# Reading a nanobody interface on a bacterial Rieske protein

The target is a Rieske domain-containing protein from bacteria, and the sequence here may cover just one domain of it. The site of interest spans several strands and their neighboring loops, mixing acidic side chains with exposed hydrophobic ones.

Target sequence: MDHVKMAHVSEFQEERYKTITLLGRHIGIFRRDDGSFFAVEISCKHQGANLLAGYHGGTIVACPRHYWQYDLESGHCLNHESVPLRHYGVRREGDDILVTITPVD

The binder is a 121-residue nanobody (VHH), which starts as: QWQLVESGGGLVQAGGSLRLSCTASGFTFSNYVMGWYRQTAGNEREWVALILTSGGTKYADSVKGRFTISRDNAKNTVYLQMNSLKPEDTAVYYCTAKYYDYRAGRAYEYWGQGTPVTVSS

Every change in binding described here comes from a computer model judging predicted structures, and nothing is measured. Numbering runs sequentially along each chain and follows no antibody scheme.

At the start, the binder's CDR3 loop lies against target T59, I60 and A62 and reaches D71. CDR1 and CDR2 cover target L78 and H76, while the framework meets target residues including R32 and E73. Each design is made from, and compared with, the best one so far, called the template.

## CDR3 and its neighboring loops

The first design changes Y to R at position 102, in CDR3, and the predicted effect is positive. The tyrosine has no consistent partner, whereas the arginine rests against target Y67, as its flat guanidinium group often does with aromatic rings. Elsewhere, binder Y37 loses its hydrogen bond to target D71, and binder R45 leaves both a salt bridge with target E73 and the like charge of target R32. R102 joins the template.

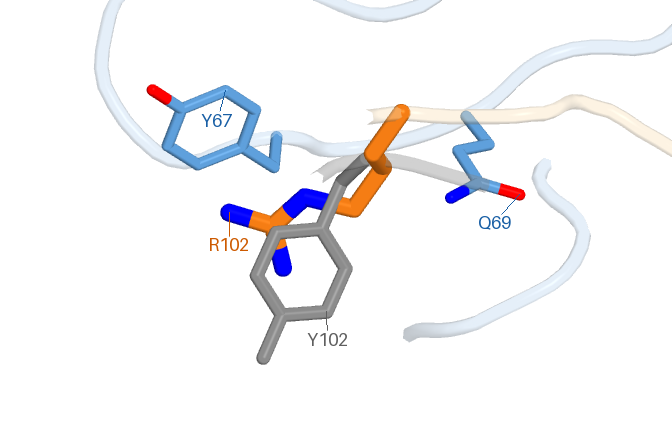
Y to R at position 102 near target Y67 and Q69, with the old side chain gray, the new one orange and target residues blue. In every panel, a dashed line is a polar contact in that particular model; the description keeps to bonds found in a majority of the models.

Next come K to R at position 58, in CDR2, and Y to L at position 100, in CDR3. The pair is computed to be favorable. Binder R58 lies on target H76 as the lysine did. Binder L100 keeps target I60 and A62 and trades Q69 for V61, so a compact aliphatic group may suit this hydrophobic strand. Binder R45 also returns to target E73 and R32. Neither substitution can be credited alone, and both are carried forward.

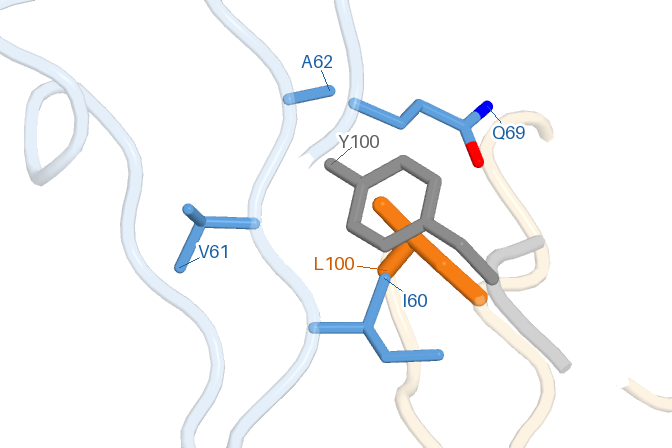
Y to L at position 100, with target I60, V61, A62 and Q69.

With V to I at position 33, in CDR1, and R to M at position 58, the nanobody is much less likely to bind, by the model. Position 33 stays in marginal contact, and binder M58 keeps target H76 while adding L78. Binder R45 switches its salt bridge from target E73 to D34. Losing arginine's polar tip may matter, but the contacts do not clearly explain so large a drop.

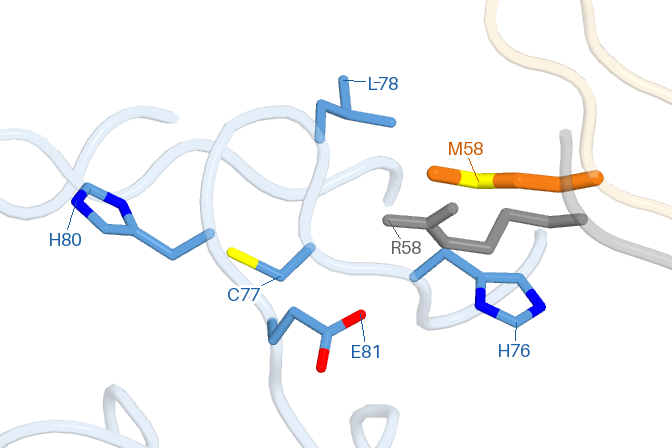
R to M at position 58, among target H76, C77, L78, H80 and E81.

Changing G to Y at position 105, in CDR3, is computed to be unfavorable. The glycine only grazes target H56, while the tyrosine reaches target G54 and hydrogen-bonds to the backbone of A62. However, binder L100 loses target V61. The ring may gain its contacts at the expense of a loop shape that glycine allows.

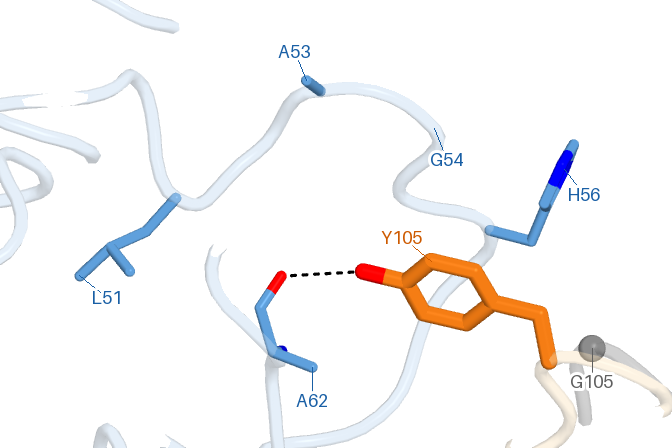
G to Y at position 105, near target G54, H56 and A62.

Substituting R to E at position 102 leaves predicted binding about the same. The glutamate merely brushes target Y67 and Q69, where arginine sat firmly on Y67. Since reversing the charge costs so little, the earlier gain may owe more to removing tyrosine than to adding arginine. The template keeps R102.

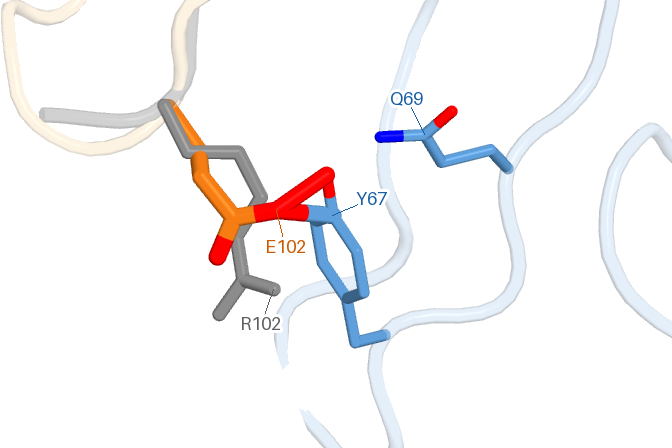
R to E at position 102, beside target Y67 and Q69.

Another CDR3 design combines R to K at position 106 with A to L at position 107. Its predicted effect is strongly negative. Position 106 loses its faint contact with target H56, and the leucine presses on target G58 and I60, where alanine only skimmed G57 and G58. Binder Y37 and K98 lose their polar links to target E73, and binder L100 loses target V61. Added bulk may be shifting the surrounding interface.

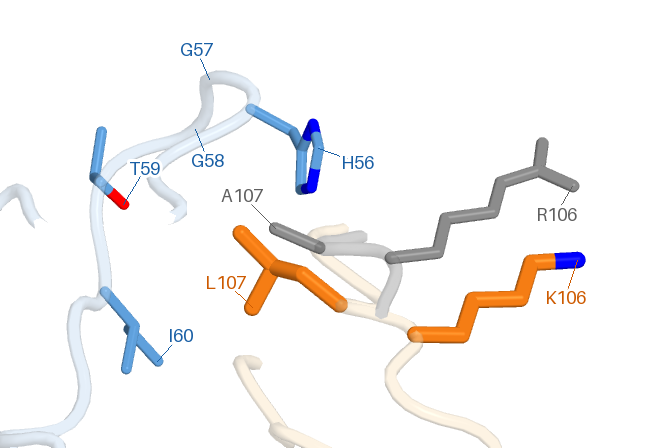
A to L at position 107 and R to K at position 106, along target H56 through I60.

## Opposite target D71

The substitution L to R at position 50, in CDR2, is computed to be highly unfavorable. The leucine sits against target D71, so arginine might seem to offer a salt bridge, yet the model finds no reliable way to place this binder. A long, charged side chain may not fit here, though there are no new contacts to check that against.

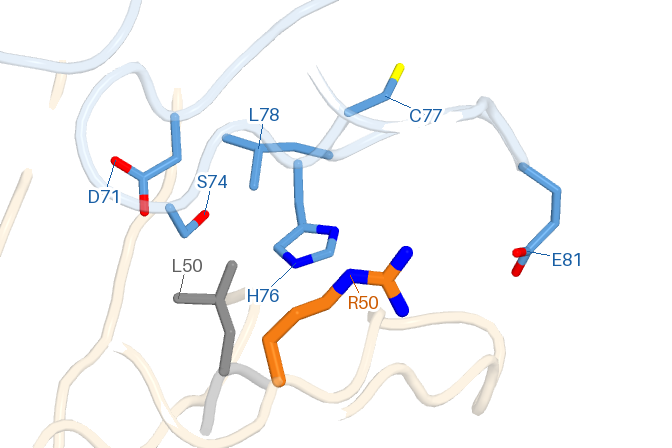
L to R at position 50, with target D71, S74, H76 and L78.

Changing K to R at position 98, at the base of CDR3, makes the design far less likely to bind, by the model. The lysine hydrogen-bonds to target T59, lies along I60 and forms salt bridges with D71 and E73. Arginine preserves the charge, but the predicted complex becomes uncertain. This suggests that the size and shape of the charged tip matter too.

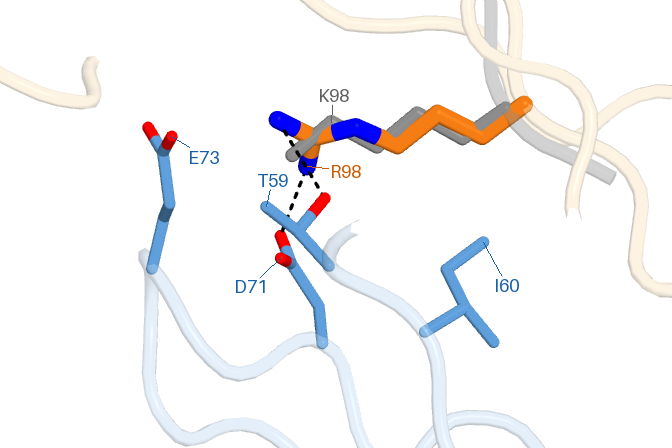
K to R at position 98, among target T59, I60, D71 and E73.

## CDR3 beside target H56

On its own, R to K at position 106 is computed to be roughly neutral. Both side chains make only glancing contact with target H56, and the template retains arginine. The result points to L107, alone or in combination, as the likely source of the earlier pair's penalty.

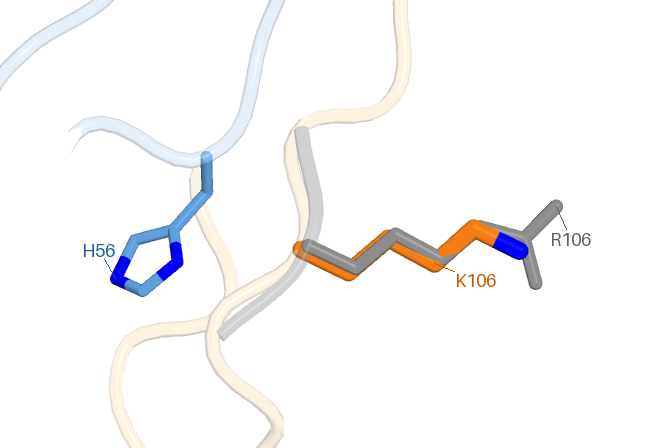
R to K at position 106, next to target H56.

For R to I at position 106, the predicted effect is negative. The light contact with target H56 disappears, as does the salt bridge from binder K98 to target E73. Long, flexible, charged residues are tolerated here, so the branched, hydrophobic isoleucine may act by altering how the loop sits.

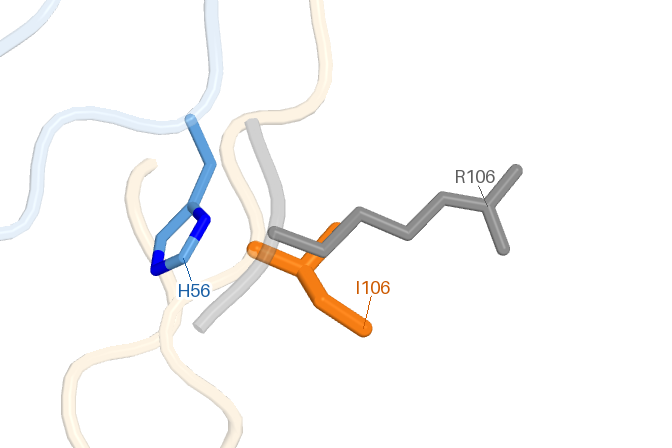
R to I at position 106, next to target H56.

## The base of CDR3

A design with K to Q at position 98 is computed to be very unfavorable. Glutamine can donate hydrogen bonds but cannot replace lysine's salt bridges to target D71 and E73. No dependable binding arrangement emerges, plausibly because those acids lose their countercharge.

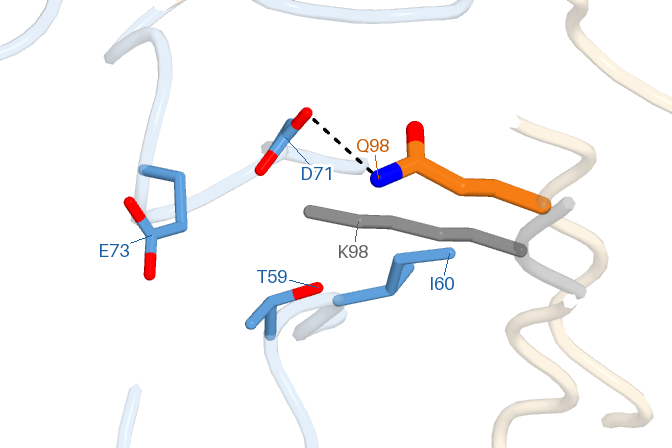
K to Q at position 98, with target T59, I60, D71 and E73.

At the other end of CDR3, E to N at position 109 has a large negative predicted effect. The glutamate nestles against target T59, hydrogen-bonding to its side chain and backbone. The shorter, neutral asparagine scarcely reaches target T59 or E73. Binder Y37 also loses its hydrogen bond to target E73, and binder E44 slips off target S36, suggesting that E109 helps position the whole nanobody.

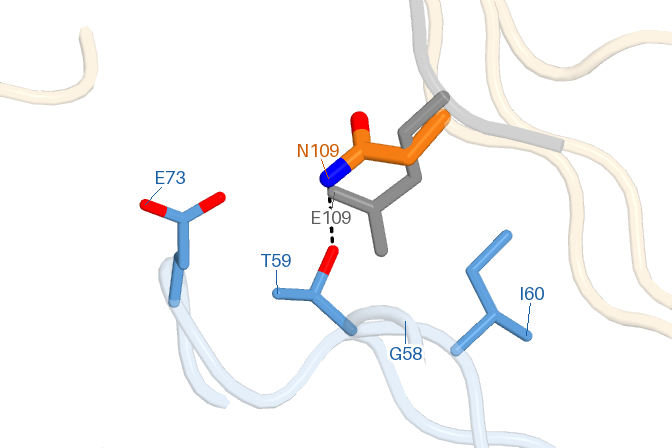
E to N at position 109, near target G58, T59, I60 and E73.

Pairing Y to A at position 99 with A to P at position 107 leaves the nanobody much less likely to bind, by the model. Before and after, both positions make only faint contacts around target G57, G58 and I60, which do not explain the result. The tyrosine may support CDR3 internally, or proline may constrain its backbone.

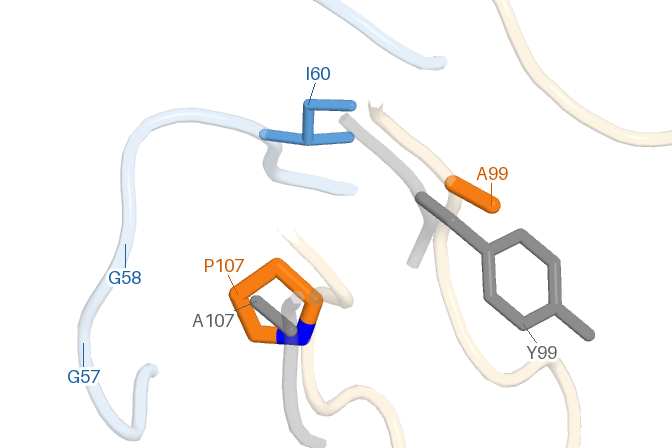
A to P at position 107 and Y to A at position 99, with target G57, G58 and I60.

Together, R to S at position 58 and K to N at position 98 are computed to be strongly unfavorable. The side chain resting on target H76 and the one bridging target D71 and E73 both become short and neutral, and the binder cannot be placed with confidence. The other variants at position 98 suggest that losing lysine could be enough, but serine's share is unknown.

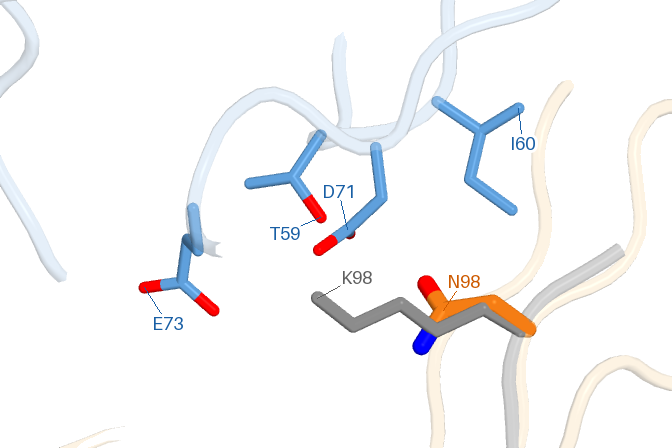
K to N at position 98, laid onto the template's pose, with target T59, I60, D71 and E73.

With E to S at position 109, the predicted effect is sharply negative. Like asparagine, serine gives up the hydrogen bonds to target T59 and only skims T59 and E73. Binder Y37 moves its hydrogen bond from target E73 to D71, and binder R45 leaves target R32. A small polar group apparently cannot stand in for glutamate's reach and charge.

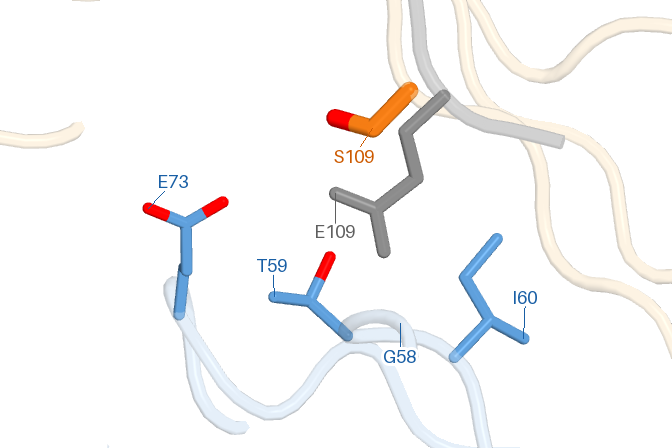
E to S at position 109, near target G58, T59, I60 and E73.

The design carrying K to H at position 98 is far less likely to bind, by the model, and yields no trustworthy complex. Histidine is shorter, stiffer and mostly uncharged at neutral pH, so it probably cannot run past target I60 to pair with the acids as lysine does.

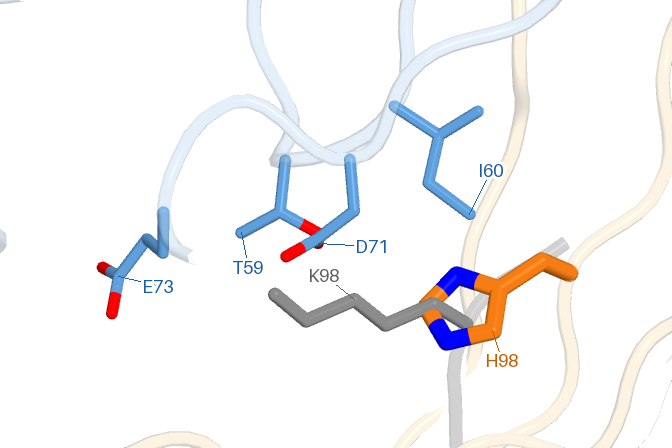
K to H at position 98, among target T59, I60, D71 and E73.

## CDR2 and the loop around target L78

In CDR2, L to A at position 52 is computed to be favorable. Alanine gives up most of leucine's contact with target L78, but binder L50 now settles against that residue, and binder R58 hydrogen-bonds to the backbone of target C77 and H80. The smaller side chain may let its neighbors approach more closely. That appears to outweigh binder R45 losing its packing against target R32 and its salt bridge to E73, and binder L100 losing target A62. A52 enters the template.

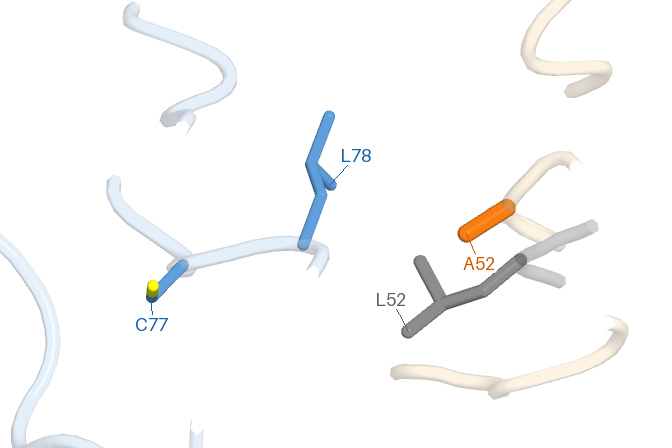
L to A at position 52, beside target C77 and L78.

Combining L to Y at position 50 with S to F at position 54, both in CDR2, has a strongly negative predicted effect. In the template, the leucine contacts target D71 and L78, and the serine lightly touches L78. With the aromatic rings in place, the model settles on no convincing arrangement. Crowding is a plausible cause, though it cannot be assigned to either ring.

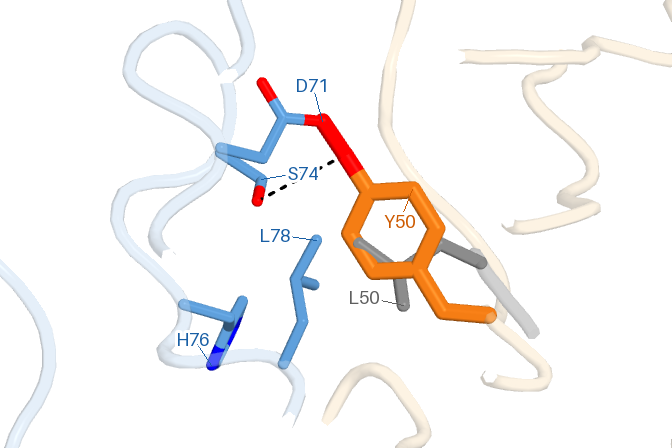
L to Y at position 50, with target D71, S74, H76 and L78.

A design with A to K at position 52 and E to H at position 109 is computed to be highly unfavorable. The lysine lies against target L78 and hydrogen-bonds to the backbone of C77. Binder R58 swaps its backbone hydrogen bonds for a salt bridge with target E81, and binder L50 leaves target D71. The histidine lacks glutamate's hydrogen bonds to target T59, echoing the other losses at position 109, although either substitution could contribute.

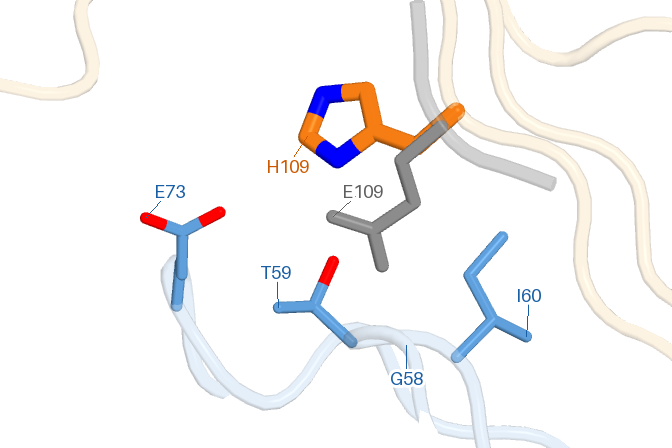
E to H at position 109, near target G58, T59, I60 and E73.

## The whole interface

The best design overall carries L to A at position 52, K to R at position 58, Y to L at position 100 and Y to R at position 102. By the model, it is far more likely to bind than the starting nanobody, and its interface is predicted with confidence.

Final sequence: QWQLVESGGGLVQAGGSLRLSCTASGFTFSNYVMGWYRQTAGNEREWVALIATSGGTRYADSVKGRFTISRDNAKNTVYLQMNSLKPEDTAVYYCTAKYLDRRAGRAYEYWGQGTPVTVSS

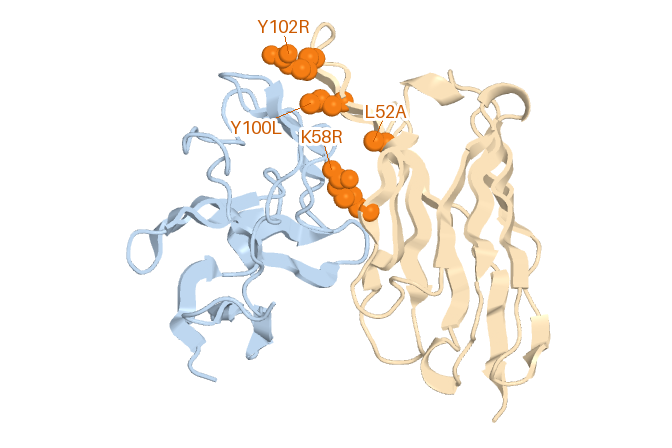
The final complex, with the target pale blue, the binder pale orange and side chains that differ from the start as orange spheres.

Above all, the predictions favor keeping the polar anchors at the base of CDR3. Binder position 98 calls for lysine, which meets target T59, I60, D71 and E73, and even arginine is a poor replacement. Position 109 calls for glutamate, hydrogen-bonded to target T59.

Around these, the model prefers moderate hydrophobic side chains: binder L50 against target D71 and L78, and L100 against target I60 and V61. A small residue at binder position 52 seems to help R58 reach the target backbone, though R58 and L100 are only shown to help as a pair. Position 102 accepts arginine or glutamate, and 106 accepts arginine or lysine. Framework residues Y37, E44 and W47 add contacts with target E73, R32 and H76 respectively, but are never varied.

The predictions argue against arginine at binder position 50, paired aromatics at 50 and 54, isoleucine at 106, and added bulk at 105 and probably 107. On this surface, a substitution that gains contacts of its own can still lower predicted binding when its neighbors lose theirs.